Engineer: The target is a helix-turn-helix domain-containing protein from Enterobacterales, possibly just one domain of it. The site combines a helix with nearby loops, and the binder is a nanobody, numbered sequentially.

Target: MNREMMTLPEVARYIGVAPATLVRVLCNRGSLDGVPLPEAVDKAPPGRRHWLFHEVRQFRHALERARHQV

Starting binder: QVQLVESGGGLVQPGGSLRLSCVASGFTVRSYSMNWFRQAPGKEREFVAGVGWYDGDTYYADSVKGRFTVSRDDAKNTVYLQMNSLKPEDTGVYYCKRGGLINGGSLWGQGTQVTVSS

Modelled complex:
Amino acid sequence: MNREMMTLPEVARYIGVAPATLVRVLCNRGSLDGVPLPEAVDKAPPGRRHWLFHEVRQFRHALERARHQV
Amino acid sequence: QVQLVESGGGLVQPGGSLRLSCVASGFTVRSYSMNWFRQAPGKEREFVAGVGWYDGDTYYADSVKGRFTVSRDDAKNTVYLQMNSLKPEDTGVYYCKRGGLINGGSLWGQGTQVTVSS
Repeated sequence: MNREMMTLPEVARYIGVAPATLVRVLCNRGSLDGVPLPEAVDKAPPGRRHWLFHEVRQFRHALERARHQV
Repeated sequence: QVQLVESGGGLVQPGGSLRLSCVASGFTVRSYSMNWFRQAPGKEREFVAGVGWYDGDTYYADSVKGRFTVSRDDAKNTVYLQMNSLKPEDTGVYYCKRGGLINGGSLWGQGTQVTVSS
């Protein structure tokens, strides 16, 4: 996987959740801890879907802020 | 009405420079990750550069690193792409894209043509 793109398992590892958690979020168009997941760059099935690394990094920042400011 | 409008494309010689602009309407660019993508004929659209909403950090594809600079002017609600040392392989339609963080998805501009040729 090139450094610009991430797969679902890579995103899960990067933000510190199980891959199944992200699958649930994707299937329900949901959020994690009140933070909406970034939109993937493609519409492939979840196992082949890709996200831009820099958007996932921004998501992790937002997620960490949400978890620590409550 | 939300939209992104790209401008600044054109024909330029190899080694030349261009500055693309992406003016946003109906939303604040500061609140979203903003990206440039490009598409050459017969190829898939590829990521070029982006700026993150949280900290303003910039990101680049390896093929453009050191030659292109993305920036954001929050007061003008505009994203720029400075392209230096242009090569024929940089030819394509350049698209501005708003990243989706909220259930509302991403937003694409209509694109601006960049042609690098002798």

Analyst: The structures and outcomes here are computed predictions, plausible but never measured. Each trial is compared with the baseline, the best design so far.

Engineer: The first trial is G52Y in CDR2, where glycine grazes the target's His54 and Gln58. Improvement or regression?

Analyst: A predicted regression. No reliable binding geometry emerges; the ring may not fit so near the helix.

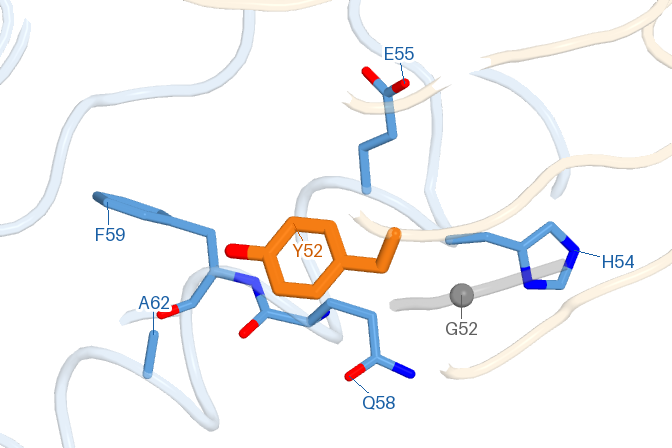
G52Y near target His54 and Gln58, with the old side chain gray, the new one orange and target residues blue. The close-ups each come from a single predicted structure, whose polar contacts are dashed; the text counts only contacts that most of the models share.

Engineer: Does I102E strengthen or weaken the grip? This CDR3 isoleucine just brushes the target's Pro36.

Analyst: Neither, in the model. Glutamate contacts the target's Leu26 and Leu37 and forms a salt bridge with its Arg49, but the cost of shedding water may offset that. The baseline stays.

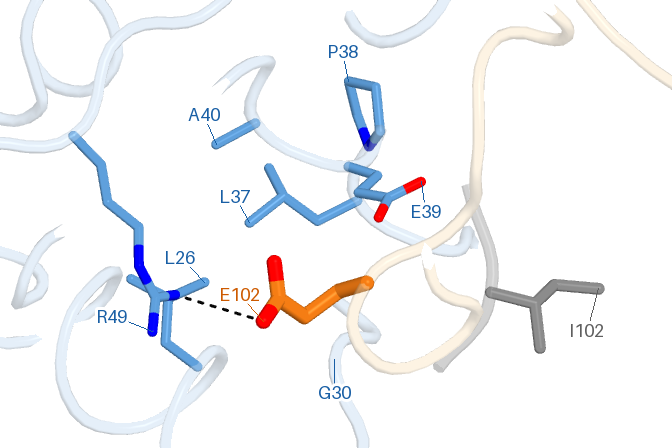
I102E near target Leu26, Leu37 and Arg49, with the old binder overlaid on the new pose.

Engineer: Does G52H, at that glycine beside the target's helix, give better affinity?

Analyst: No, poorer predicted affinity, with an uncertain pose. As with tyrosine, the ring probably needs too much room.

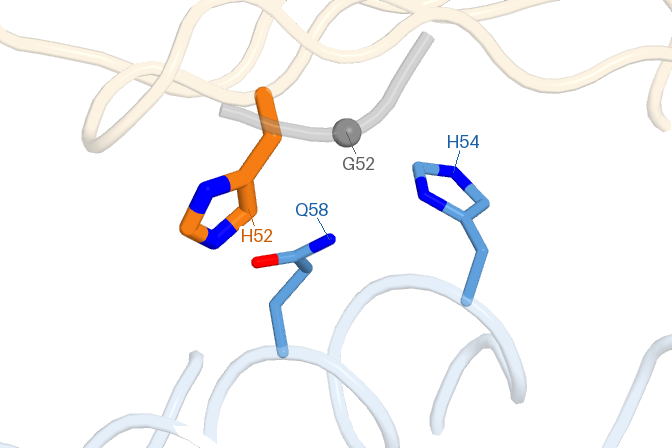
G52H beside target His54 and Gln58.

Engineer: Next come W53Y and G100R. Binder Trp53 rests against the target's Gln58, and Gly100 hydrogen-bonds backbone to backbone with its Glu39. Stronger or weaker?

Analyst: Predicted weaker, with no dependable placement. Arginine might disturb the backbone pairing, but either substitution could be responsible.

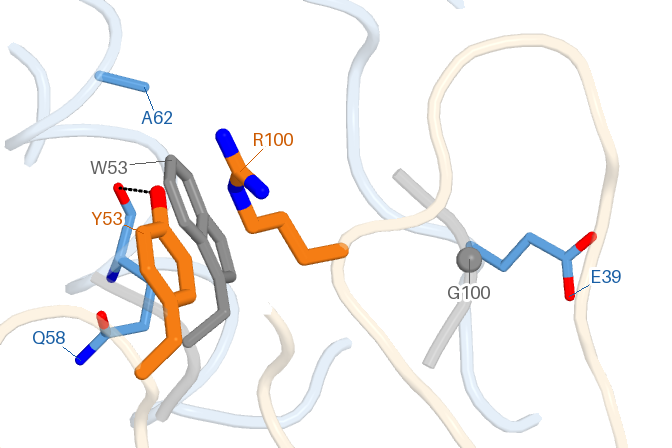
W53Y and G100R with target Glu39, Gln58 and Ala62.

Engineer: Binder Gly50 skims the target's His54, and Leu101 its Pro36 to Pro38 loop. G50E with L101Y: keep, cut or indifferent?

Analyst: Cut; predicted binding worsens and the pose is unresolved. Both add bulk, so crowding is possible at either position.

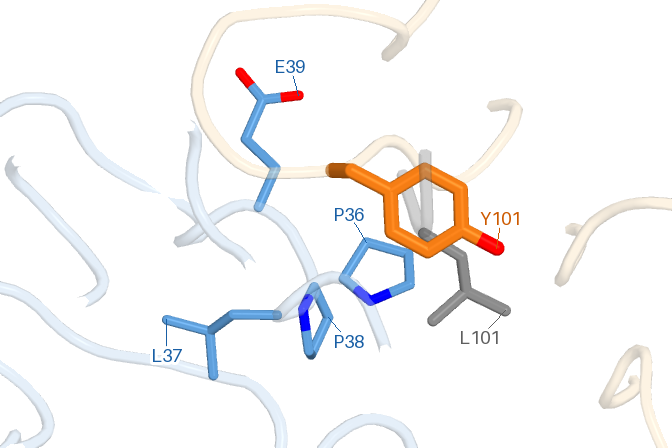
L101Y beside target Pro36, Leu37 and Pro38.

Engineer: Binder Tyr59 lies against the target's Phe53, His54 and Arg57, hydrogen-bonding to the arginine. What does Y59N do to engagement?

Analyst: Probably nothing. Asparagine touches the target's His54 and bonds to its Glu4 backbone, while binder Lys97 gains a salt bridge to Glu39. These may compensate for lost aromatic packing. Tyrosine stays.

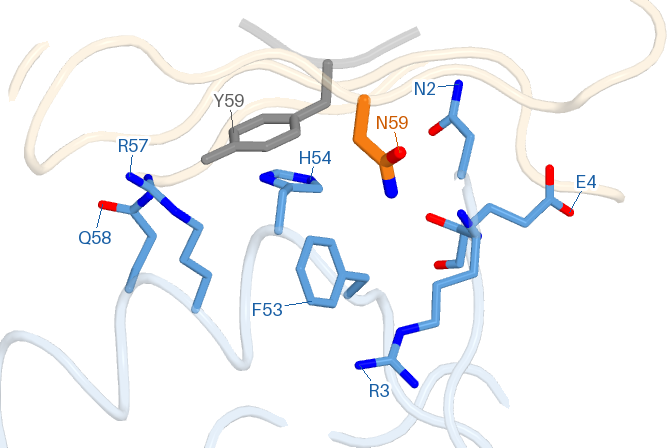
Y59N with target Glu4, Phe53, His54 and Arg57.

Engineer: Asn35 in CDR1 hydrogen-bonds to the target's His54 and Glu55. Is N35P an improvement or a regression?

Analyst: A regression, by prediction, without a trustworthy pose. Proline cannot make those side-chain bonds and may distort the strand.

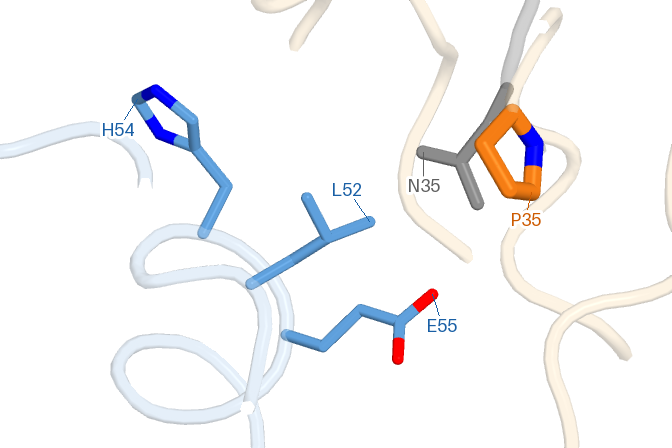
N35P near target His54 and Glu55.

Engineer: How do W53S and N103P affect the grip? The tryptophan meets the target's Gln58; the asparagine hardly reaches its Arg29.

Analyst: The predicted grip is essentially unchanged, though the pose is doubtful and offers no explanation. Neither is carried forward.

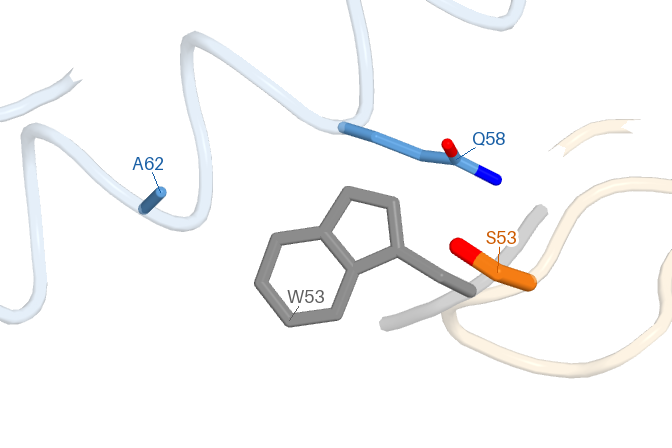
W53S near target Gln58 and Ala62.

Engineer: Do S33P, N35D and G100N together raise affinity? The old residues touch the target's Glu55, its His54 and Glu55, and its Glu39 backbone, respectively.

Analyst: No, predicted affinity falls and the placement is unclear. Aspartate could repel the target's Glu55, but its effect is not isolated.

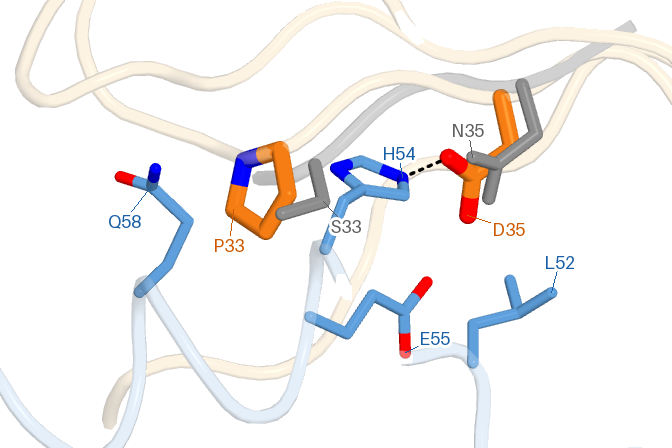
N35D and S33P near target His54 and Glu55.

Engineer: Now Y59W with I102K, replacing the tyrosine against the target's helix and the isoleucine by its Pro36. Stronger or weaker?

Analyst: Predicted stronger, so both enter the baseline. Tryptophan covers the target's Phe53 and His54 and hydrogen-bonds to its Asn2 and Arg3 backbone. Lysine bonds to the target's Arg29 backbone. Their longer reach may help, though the credit cannot be divided.

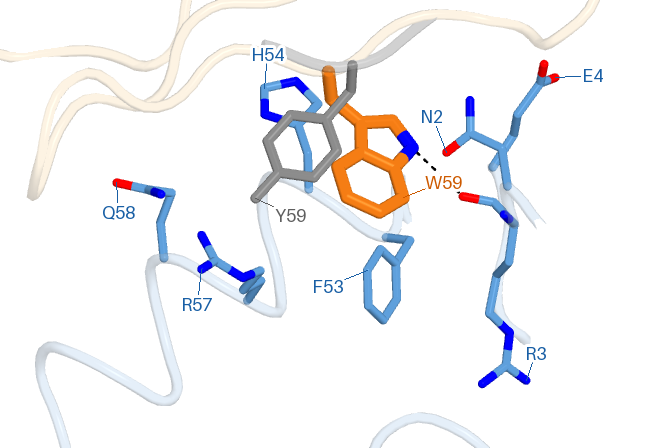
Y59W with target Asn2, Arg3, Phe53 and His54.

Engineer: Ser106 in CDR3 hydrogen-bonds to the target's Glu39 through backbone and side chain. Keep or cut S106N?

Analyst: Keep; predicted binding improves greatly, making a new baseline. Asparagine retains those bonds, nestles against Glu39 and adds a bond to the target's Ala40 backbone. Binder Phe37 also reaches the target's Val41, although bonds to its Asn2 disappear. The longer amide probably fastens this loop more securely.

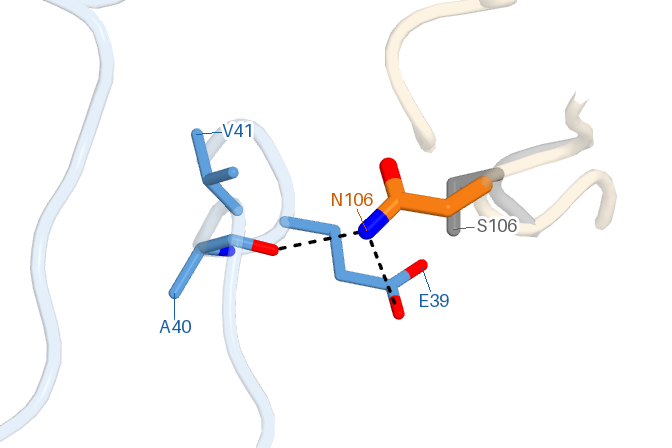
S106N with target Glu39, Ala40 and Val41.

Engineer: What follows from S33N with D55Y? Binder Ser33 touches the target's Glu55, and Asp55 now hydrogen-bonds to its Gln58 and His61.

Analyst: Probably much weaker engagement, with no convincing pose. Tyrosine may be a poor replacement for a compact hydrogen-bond acceptor, though S33N could also contribute.

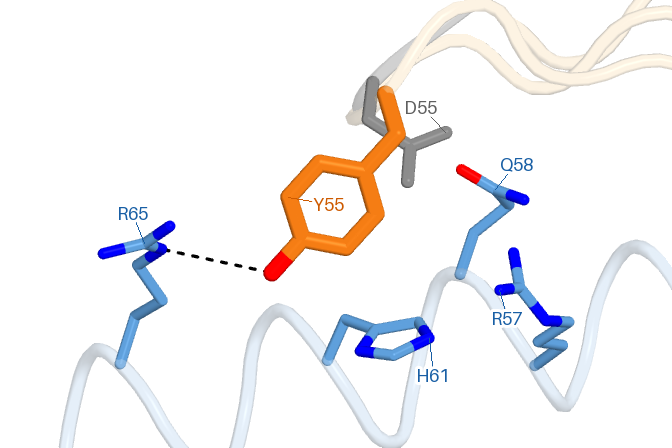
D55Y near target Gln58 and His61.

Engineer: G52L and N106G replace the glycine by the target's His54 and the asparagine holding its Glu39 and Ala40. Improvement or regression?

Analyst: A large predicted regression, and the geometry is unsettled. Leucine may crowd the helix, while glycine removes the amide that appeared so useful.

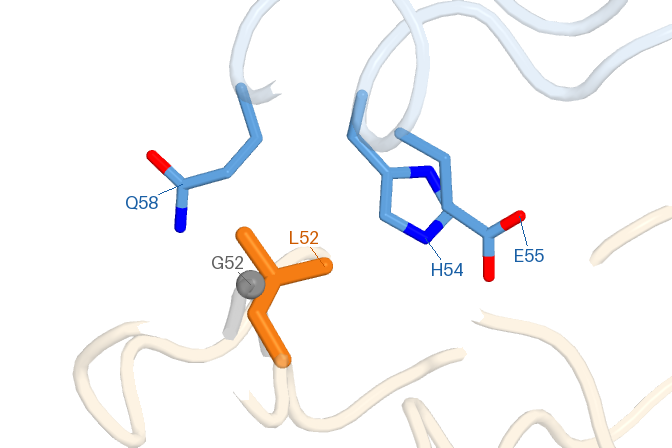
G52L near target His54, Glu55 and Gln58.

Engineer: Do D55L and G105R tighten or loosen the grip? The aspartate bonds to the target's Gln58 and His61; the glycine grazes its Glu39.

Analyst: They loosen it, in the model. Arginine forms a salt bridge with Glu39, but binder Asn106 loses its side-chain bond there, suggesting competition. Leucine keeps the backbone bond to Gln58 and touches His61, but cannot replace aspartate's side-chain bonds.

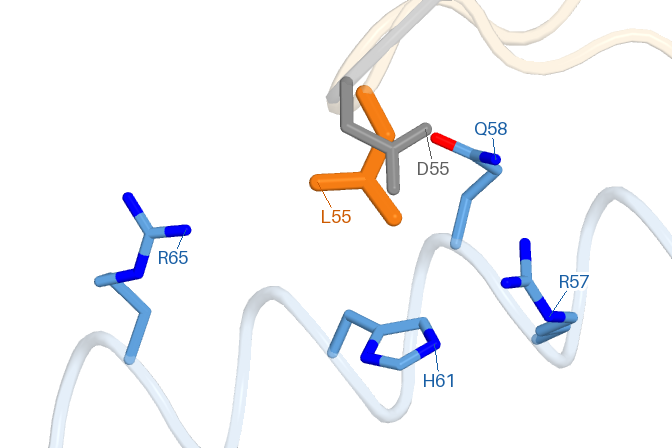
D55L near target Gln58 and His61.

Engineer: Do W53R, K97F and G105S give better affinity? Binder Trp53 now leans on the target's Ala62, while Lys97 and Gly105 brush its Glu55 and Glu39, respectively.

Analyst: No, far poorer predicted affinity. Phenylalanine meets the target's Val41 and Leu52, serine makes a backbone bond to its Glu39, and arginine scarcely reaches its Gln58. Binder Asn35 and Tyr54 lose bonds to the helix, but the contacts identify no single culprit.

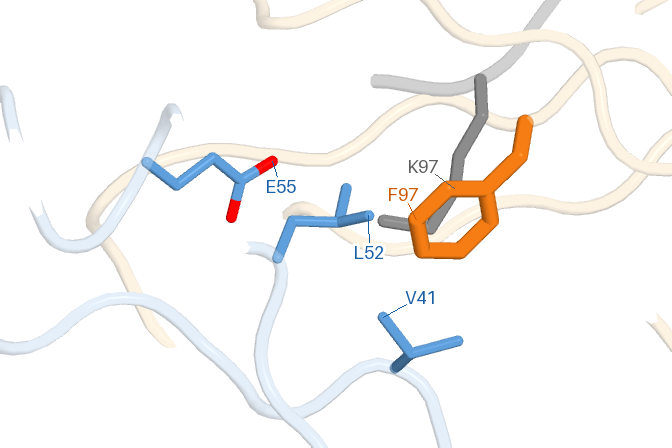
K97F with target Val41, Leu52 and Glu55.

Engineer: Binder Lys102 currently sits against the target's Pro36. Is K102Y stronger or weaker?

Analyst: Predicted far weaker. Tyrosine only skims the target's Leu37 and Glu39. A rigid ring may fit poorly here, though the contacts hardly explain so large a drop.

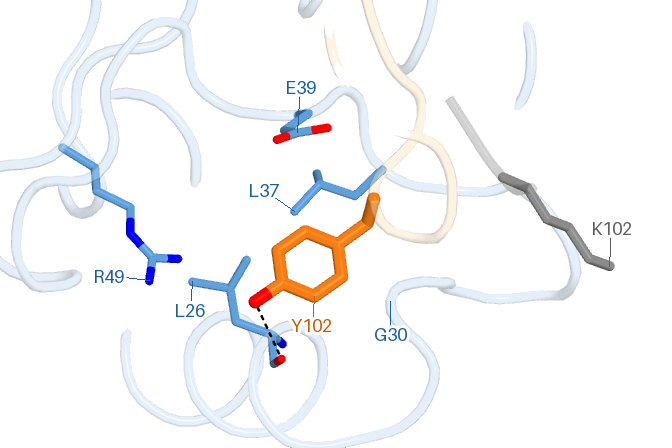
K102Y near target Leu37 and Glu39, with the old binder overlaid on the new pose.

Engineer: Gly99 in CDR3 lightly touches the target's Glu55. Keep or cut G99P?

Analyst: Cut; predicted binding worsens sharply and no credible pose appears. Proline may forbid the loop shape that lets neighboring Gly100 pair with the target's Glu39.

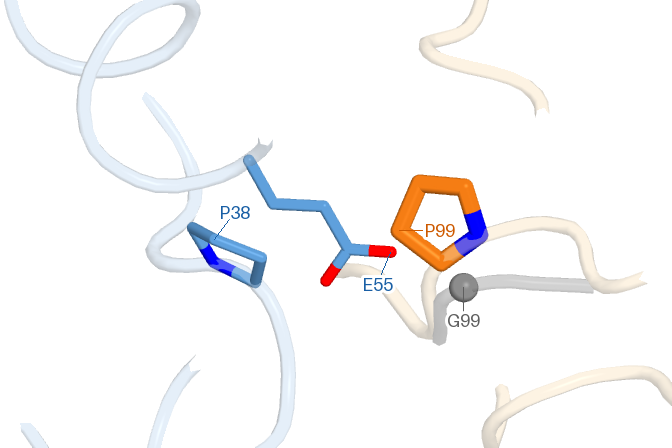
G99P near target Pro38 and Glu55.

Engineer: What do G52S, W53R and K97F do to engagement? The glycine grazes the target's His54 and Gln58, the tryptophan contacts its Ala62, and the lysine brushes its Glu55.

Analyst: Probably strengthen it, and all three are kept. Serine hydrogen-bonds to the target's His54, arginine's backbone bonds to its Gln58, and phenylalanine lies against its Val41 and Leu52. Serine seems small enough to fit where larger residues may not. W53R and K97F fared badly alongside G105S, so adding G52S, omitting G105S or both could account for the reversal.

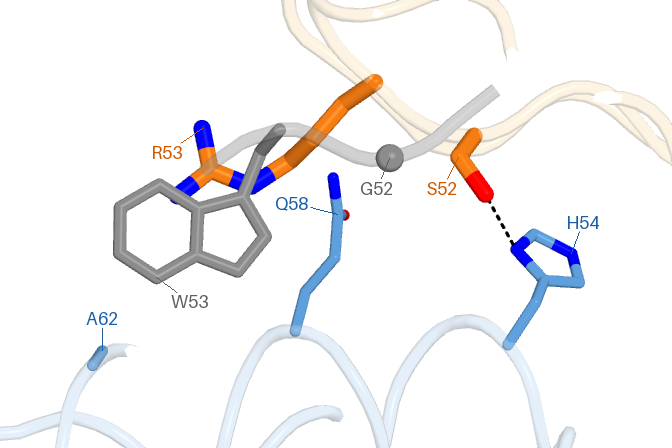
W53R and G52S with target His54, Gln58 and Ala62.

Engineer: Which design is best overall?

Analyst: That one, carrying G52S, W53R, Y59W, K97F, I102K and S106N. Its predicted binding is far better than the start's, with a confidently modelled interface.

Final binder: QVQLVESGGGLVQPGGSLRLSCVASGFTVRSYSMNWFRQAPGKEREFVAGVSRYDGDTWYADSVKGRFTVSRDDAKNTVYLQMNSLKPEDTGVYYCFRGGLKNGGNLWGQGTQVTVSS

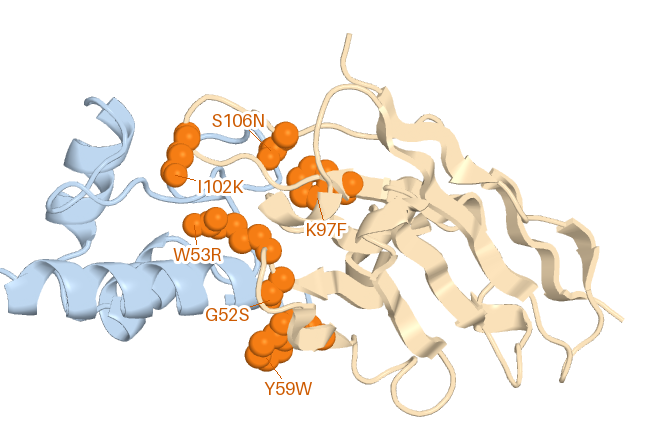
The whole final complex, with the target pale blue, the binder pale orange and substituted side chains as orange spheres.

Engineer: What does this target want from a binder?

Analyst: Along the target's His54, Glu55 and Gln58, the predictions favor compact hydrogen-bonding side chains: binder Ser33, Asn35, Ser52 and Asp55. The target's Met5, Val41 and Leu52 form a hydrophobic patch suited to binder Phe37, Phe47 and Phe97. Binder Trp59 covers the target's Phe53, His54 and Arg57, though a ring there appears optional.

The target's Glu39 to Val41 loop favors backbone pairing with binder Gly100 and an amide at 106, the clearest single gain. Binder Leu101 and Lys102 rest against the target's Pro36.

The predictions disfavor bulk at binder position 52, proline at 35 or 99, and tyrosine at 102. Replacing Asp55 or Gly100, or enlarging Gly105, looks risky, although these were only changed in combinations. A new salt bridge alone is no assurance of better predicted binding.